Client: The target is a PCI domain-containing protein from a Candidatus Lokiarchaeota archaeon.

Target sequence: MDANHFVRDLNDAKKLMRNEKYLDALCILNKLKEADKAGNFDYNLTHKLYQLISNSQSLYNQQRVLSVVKKISHEQRSISFIDLKEMLNKQENVELDEQILRREVEILILRSLLNCKIKGNDLVF

Starting minibinder: MSLEEKIEEVSQKLYEAMRNGEDEEIQVKLLKELEKLIKEFFEGNEEYDEFDILYFLRQNIIFRDS

Predicted structure:
């Protein structure tokens, strides 16, 4: 794969991310990761690739968290992060380490996308 | 103070505001200041976009278990 093709695929992945299609973006980005291993592309392109993979994964995780939390907030006053992690796995087929889950939730709260508080090991609505 | 040092300072202030349970308005103001500083950091690089800014924002938000 040449550098121009690599850049076009990066831009296609960004377009998918702008449309909130993060799994489709990750599909492209993971193929570019394999090509990067074989091709030894420019450092700046490799760096951009890994930043987009990180962003897409985080944004996808945030989508799945919001989906589960909206359902829970109608039924309960709070949920532990351990129980939230289990529900994400069962309902959204997303497995997150507890620390990563906390980080995604904190980002959502700070950006005013999620209206709740973290108290100890619990998310409180 | 350099821009990088200012970014670190505001990131630390945001962490402390979250930890101390300061008013949410203060926390949002610090987040907006952090976003502004990160945009200034990238203004010397014409190849940046909103995803570069998002990545650095995510990396500069300090979260610690209480």
């Amino acid at each position: 794969m040449d550098a121009n093709h690599f850049v076009r695929d990066l831009n296609d992945a960004k377009k998918l991310m702008r449309n909130e299609k993060y799994l489709d973006a990750l599909c492209i980005l993971n193929k570019l990761k394999e090509a990067d291993k074989a091709g030894n592309f420019d450092y700046n392109l490799t760096h951009k690739l890994y930043q987009l993979i990180s962003n897409s994964q985080s944004l996808y995780n945030q989508q799945r968290v919001l989906s589960v939390v909206k359902k829970i907030s109608h039924e309960q006053r709070s949920i532990s992060f351990i129980d939230l992690k289990e529900m994400l796995n069962k309902q959204e087929n997303v497995e997150l380490d507890e620390q990563i889950l906390r980080r995604e939730v904190e980002i959502l709260i700070l950006r005013s996308l999620l209206n709740c508080k973290i108290k100890g090991n619990d998310l409180v609505f | 103070m350099s821009l990088e040092e200012k970014i670190e300072e505001v990131s630390q202030k945001l962490y402390e505001a979250m930890r101390n349970g300061e008013d949410e308005e203060i926390q949002v103001k610090l987040l907006k200041e952090l976003e502004k500083l990160i945009k200034e950091f990238f203004e010397g690089n014409e190849e940046y976009d909103e995803f570069d800014i998002l990545y650095f924002l995510r990396q500069n938000i300090i979260f610690r278990d209480s």

Consultant: Every structure and outcome here is predicted, with no measurements behind it.

Client: The binder's Phe51, in helix 3, nestles against the target's Lys14, Met17, Arg18 and Leu52, and its backbone hydrogen-bonds to Asn55. Does glutamine in place of Phe51 hurt binding?

Consultant: Yes, predicted binding suffers, and the starting design remains the running best. No reliable pose emerges, probably because polar glutamine cannot match the ring's broad nonpolar contact.

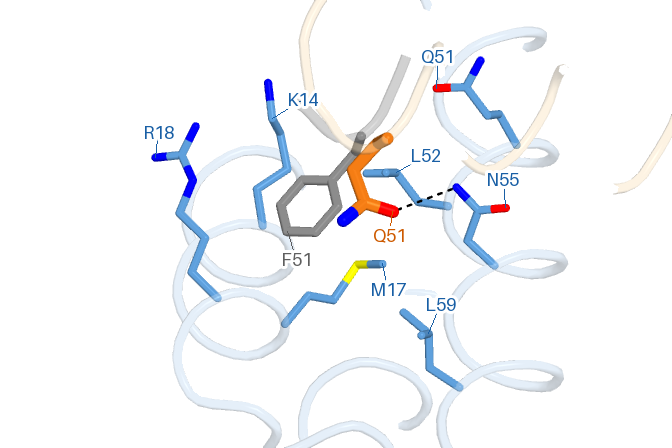
Glutamine (orange) in place of Phe51 (gray), with target residues in blue, including Lys14, Met17, Arg18 and Leu52. These views use one predicted model apiece and draw its polar contacts as dashes; the text goes by what most predictions agree on, which may be fewer bonds.

Client: Val28, in helix 2, grazes the target's Leu110 and Ser112. How does isoleucine in its place look?

Consultant: Unremarkable, with predicted binding about unchanged, so valine stays. The slightly larger isoleucine finds no lasting contact.

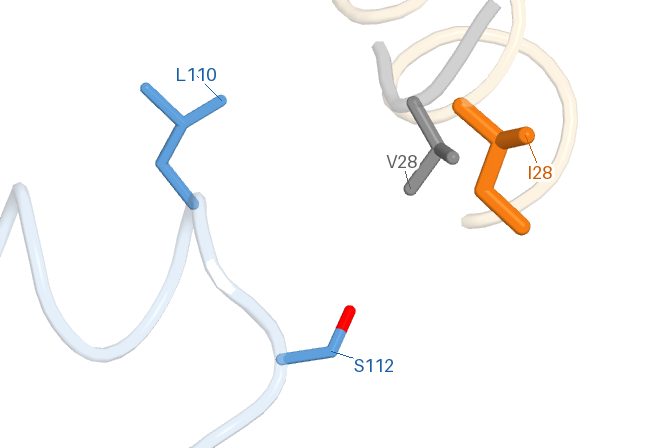
Isoleucine in place of Val28, with target Leu110 and Ser112.

Client: Assume isoleucine in place of Met18, tyrosine of Gln27, valine of Phe51 and glutamate of Asp65. Besides Phe51's contacts, Met18 in helix 1 meets target Glu106 and Leu110, Gln27 skims that leucine, and Asp65 has no steady partner. Is binding predicted to drop?

Consultant: Yes, sharply, and the pose becomes uncertain. Losing the Phe51 ring is a plausible cause, though the other substitutions may contribute.

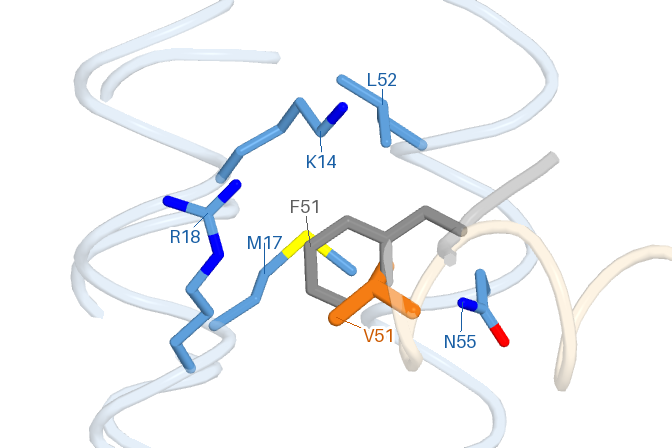
Valine in place of Phe51, with target Lys14, Met17, Arg18 and Leu52.

Client: The binder's loop residue Asp49 forms salt bridges with target Lys14 and Arg18. In helix 3, Leu54 touches target Asn55 and Leu59, Gln59 is free, and Phe63 meets target Arg103. What is your estimate for glutamate in place of Asp49, valine of Leu54, serine of Gln59 and tyrosine of Phe63?

Consultant: They greatly weaken binding, by this estimate, leaving no dependable pose. Side-chain length may matter even where the chemistry is conserved, but no one substitution can be blamed.

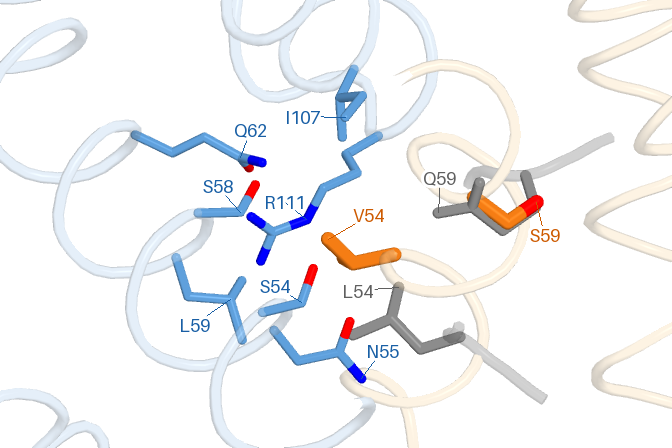
Valine in place of Leu54 and serine of Gln59, with target Ser54, Asn55 and Leu59.

Client: The binder's terminal Ser66 has no regular contact. With alanine in its place, is binding stronger or weaker?

Consultant: Neither; it is predicted to be about equal, and serine stays. Alanine finds no partner either.

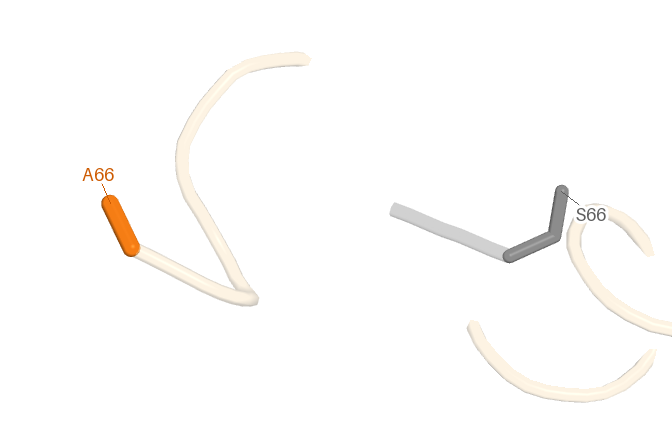
Alanine in place of Ser66, the old binder overlaid on the new pose, with no target residue nearby.

Client: Glu50, in helix 3, forms a salt bridge with target Arg18. Does tyrosine in its place hurt binding?

Consultant: Yes, badly, in the prediction. The candidate cannot be placed reliably, which suggests that pairing with Arg18's positive charge matters; neutral tyrosine cannot form that bridge.

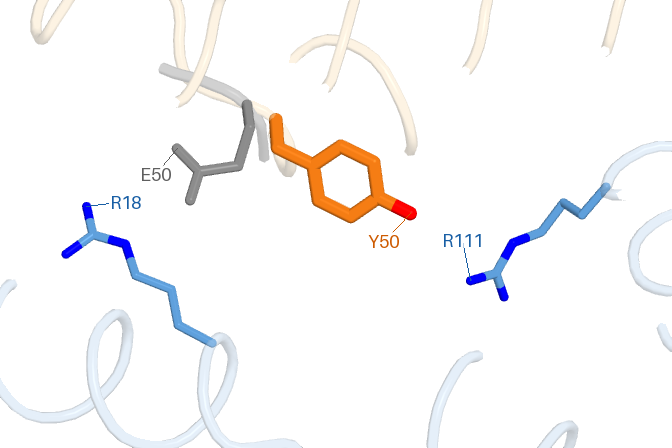
Tyrosine in place of Glu50, with target Arg18 and Arg111.

Client: How does tyrosine in place of Asp49 look, with leucine in place of Phe51, isoleucine of Leu54 and tryptophan of Phe63? The originals touch the target around Lys14, Arg18, Asn55 and Arg103.

Consultant: Very poor; predicted binding deteriorates steeply, with no trustworthy pose. Removing a charge while reshaping three nonpolar contacts probably spoils the fit, though the effects cannot be separated.

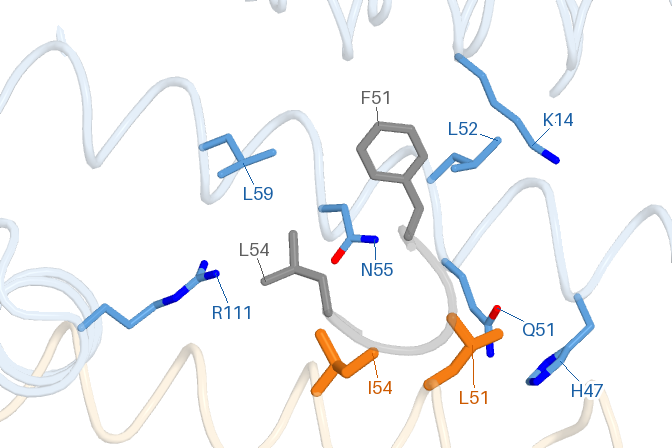
Leucine in place of Phe51 and isoleucine of Leu54, overlaid on the earlier pose, with target Lys14, Leu52, Asn55 and Leu59.

Client: Assume histidine in place of Glu47, a loop residue that brushes target Lys48. Is binding predicted to drop?

Consultant: No, it is predicted to stay level, and glutamate remains. Histidine holds no steady contact, so that light touch seems dispensable.

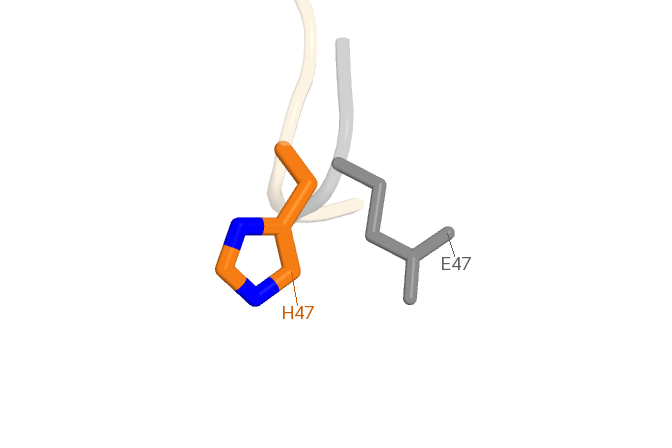
Histidine in place of Glu47, with no target residue nearby.

Client: Arg58, in helix 3, hydrogen-bonds to target Ser54, Asn55 and Ser58, also resting against the last. Would you estimate that glutamine in its place strengthens, weakens or preserves binding?

Consultant: It weakens it greatly, by this estimate, and no pose is convincing. Glutamine probably lacks the reach and hydrogen-bond donors to serve the same partners.

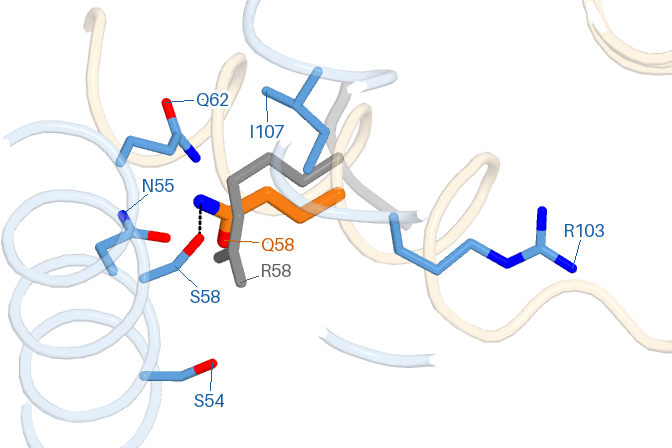
Glutamine in place of Arg58, with target Ser54, Asn55 and Ser58.

Client: Lys6, in helix 1, has no steady target contact. Pick the word for glutamine in its place: stronger or weaker?

Consultant: Stronger, as predicted, and this candidate becomes the running best. Gln6 has no partner either, so contacts do not explain the gain.

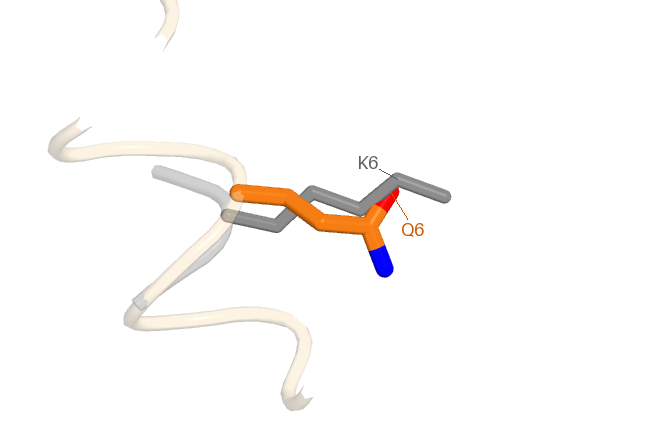
Glutamine in place of Lys6, with no target residue nearby.

Client: Leu31, in helix 2, lies against target Leu110 and Arg111. Does phenylalanine in its place hurt binding?

Consultant: No, it is predicted to help, and joins Gln6 in the running best. The ring meets the same residues, perhaps covering them more fully, and the binder's Glu24 gains contact with target Ile109.

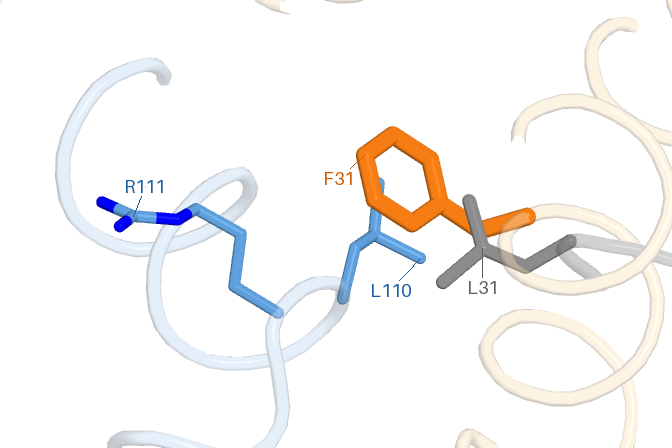
Phenylalanine in place of Leu31, with target Leu110 and Arg111.

Client: In that binder, Leu14 grazes target Leu110, while Asp23, Asp52 and Asp65 form salt bridges with target Lys117, Lys48 and Arg103, respectively. How does histidine in place of Leu14 look, with tryptophan in place of Asp23, glutamine of Asp52 and leucine of Asp65?

Consultant: Very poor; modelled binding falls heavily and the pose is unresolved. Stripping away acids that face positive target residues is the likely cause, though none is tested alone.

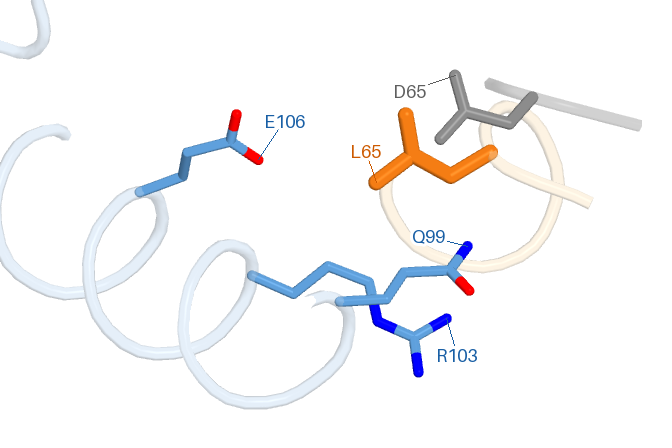
Leucine in place of Asp65, with target Gln99, Arg103 and Glu106.

Client: Assume glutamine in place of Arg58 on this running best, where arginine still bonds to target Ser54, Asn55 and Ser58. Is binding predicted to drop?

Consultant: Yes, steeply. Glutamine touches target Ile107 but bonds only to Ser58, and target Asn55 trades contact with the binder's Leu54 for its Tyr55. The new packing apparently cannot replace the lost hydrogen bonds.

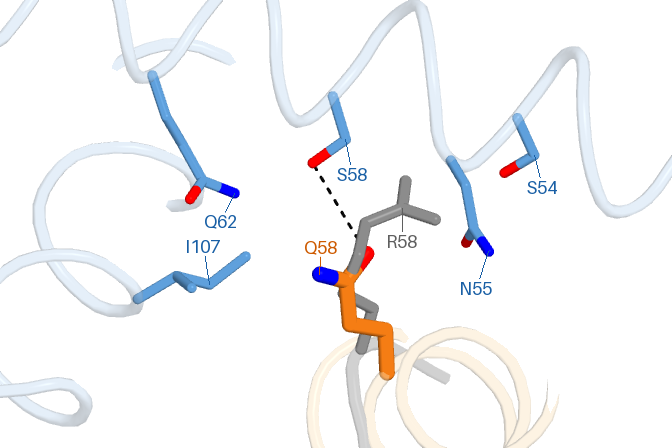
Glutamine in place of Arg58, with target Asn55, Ser58 and Ile107.

Client: What is your estimate for isoleucine in place of Glu16, leucine of Met18, glutamine of Glu24 and isoleucine of Val28? Glu16 is free, Met18 meets target Glu106 and Leu110, and Val28 rests on that leucine. Glu24 touches target Ile109 and Lys117 and hydrogen-bonds to Ile118's backbone.

Consultant: They strengthen binding, by this estimate, and all four enter the running best. Gln24 keeps those contacts and adds a bond to target Cys116's backbone, plausibly because an amide can donate hydrogen bonds. Leu18 and Ile28 touch target Leu110, while Ile16 stays free.

In helix 3, Arg58 and Gln59 gain bonds to target Ser54, and Ile62 a backbone bond to target Arg103, while Ile61 leaves target Leu110. No single substitution can take the credit.

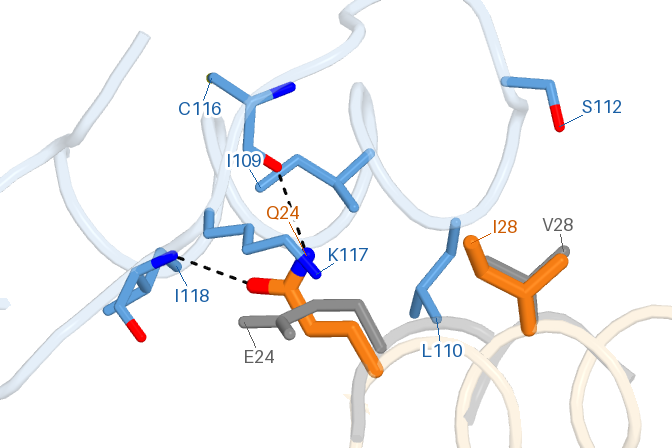
Glutamine in place of Glu24 and isoleucine of Val28, with target Ile109, Leu110, Cys116, Lys117 and Ile118.

Client: The binder's Arg58 now holds target Ser54's backbone as well as its earlier partners. With glutamine in its place here, stronger or weaker?

Consultant: Far weaker, in the prediction. Glutamine bonds to target Ser58 and Gln62 and touches Ile107, but misses Ser54 and Asn55. The binder's Ile62 also loses its bond to target Arg103 and contact with Leu110, so arginine may help seat the whole helix.

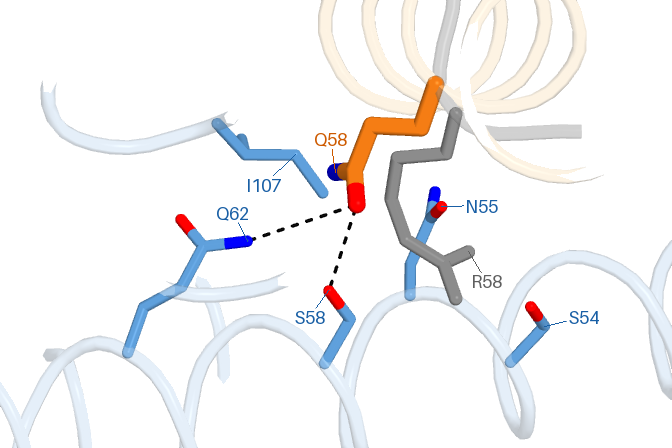
Glutamine in place of Arg58, with target Ser58, Gln62 and Ile107.

Client: Ile38, in helix 2, has no regular target partner. Does asparagine in its place hurt binding?

Consultant: No, predicted binding is essentially unchanged, and isoleucine stays. Asparagine has no partner either, and contacts gained and lost elsewhere seem to balance.

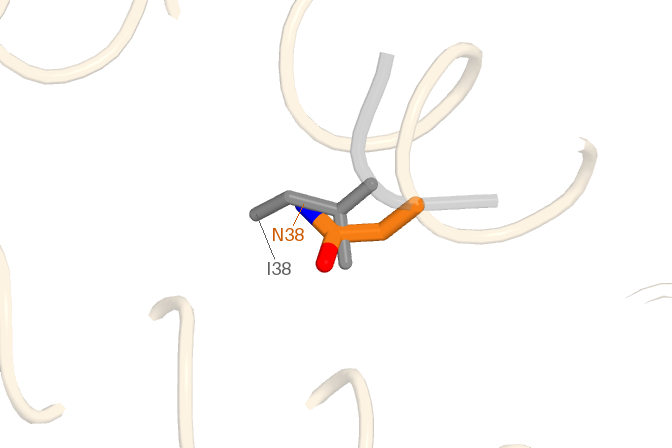
Asparagine in place of Ile38, with no target residue nearby.

Client: How does isoleucine in place of Phe31 look, with serine in place of Phe51, valine of Tyr55 and tyrosine of Arg58? Tyr55 leans on target Gln51 and Ser54; the others hold the contacts already described.

Consultant: Very poor; computed binding is much worse, without a credible pose. Losses at binder positions 51 and 58 fit the earlier single substitutions, while the other two cannot be judged separately.

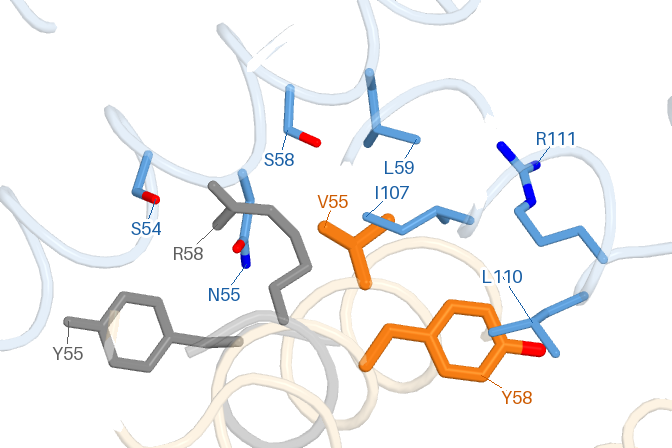
Tyrosine in place of Arg58 and valine of Tyr55, with target Ser54, Asn55 and Ser58.

Client: Assume tyrosine in place of Glu47, which still only skims target Lys48. Is binding predicted to drop?

Consultant: No, it is predicted to hold level, so the running best stands. Tyrosine lies against Lys48 and adds a backbone hydrogen bond, perhaps offset by contacts lost with target Leu110 and Ser54.

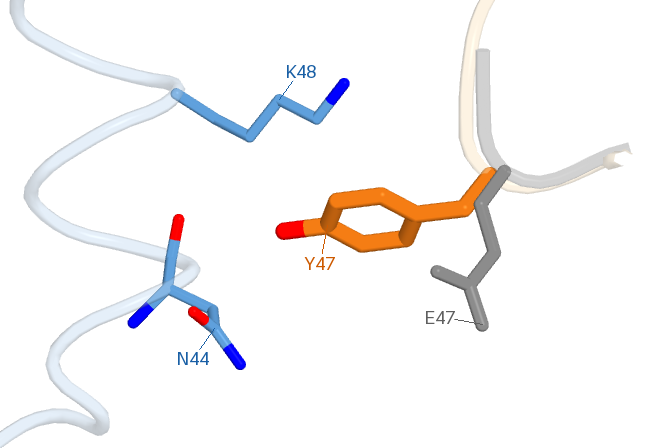
Tyrosine in place of Glu47, with target Asn44 and Lys48.

Client: Ile62, in helix 3, sits against target Arg103, Ile107 and Leu110, with a backbone bond to that arginine. What is your estimate for lysine in its place?

Consultant: It weakens binding, by this estimate. Lysine keeps no steady contact, and other losses include the binder's Phe63 leaving target Ile100. A positive charge probably suits neither the nonpolar patch nor the neighbouring arginine.

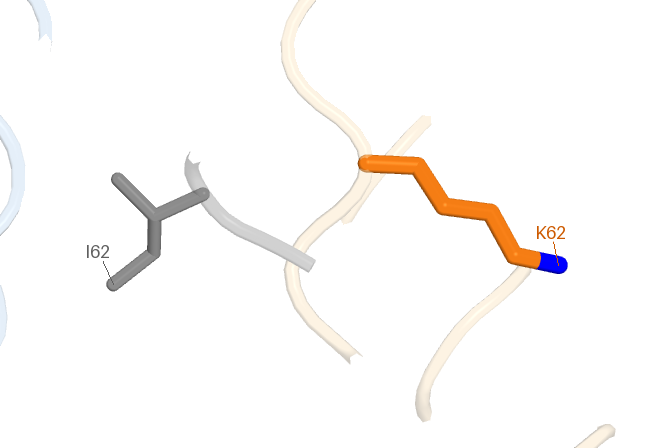
Lysine in place of Ile62, the old binder overlaid on the new pose, with no target residue nearby.

Client: Which candidate is best overall?

Consultant: The one carrying Gln6, Ile16, Leu18, Gln24, Ile28 and Phe31. It is predicted to bind far better than the start, with a confidently modelled interface.

Final sequence: MSLEEQIEEVSQKLYIALRNGEDQEIQIKLFKELEKLIKEFFEGNEEYDEFDILYFLRQNIIFRDS

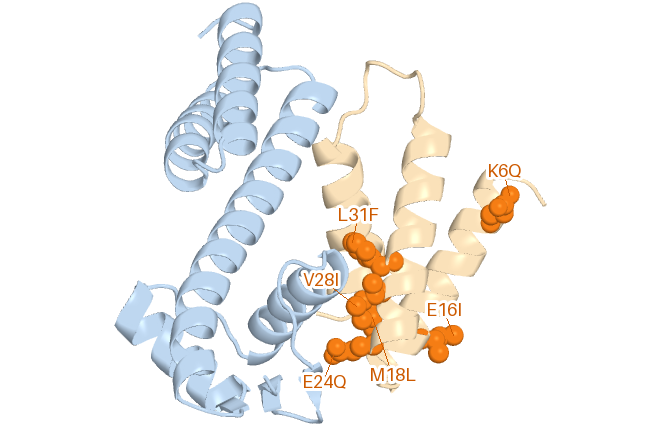
The final complex, with the target pale blue, the binder pale orange and side chains that differ from the start as orange spheres.

Client: What does this target want from a binder?

Consultant: The predictions favor a helix 3 with an acid at 50 for target Arg18, phenylalanine at 51 for the patch around target Met17 and Leu52, arginine at 58 for target Ser54, Asn55 and Ser58, and a nonpolar side chain at 62 for target Ile107 and Leu110. In helix 2, they prefer phenylalanine to leucine at 31, against target Leu110 and Arg111.

Support for the binder's Gln24, Leu54, Tyr55, Phe63 and aspartates at 49, 52 and 65 is less direct, coming from contacts and grouped substitutions. Gln6 is favored for unclear reasons, and positions 38, 47 and 66 tolerate the substitutions tried. The predictions argue against removing the charge at 50 or the ring at 51, shortening arginine to glutamine at 58, or putting a positive charge at 62.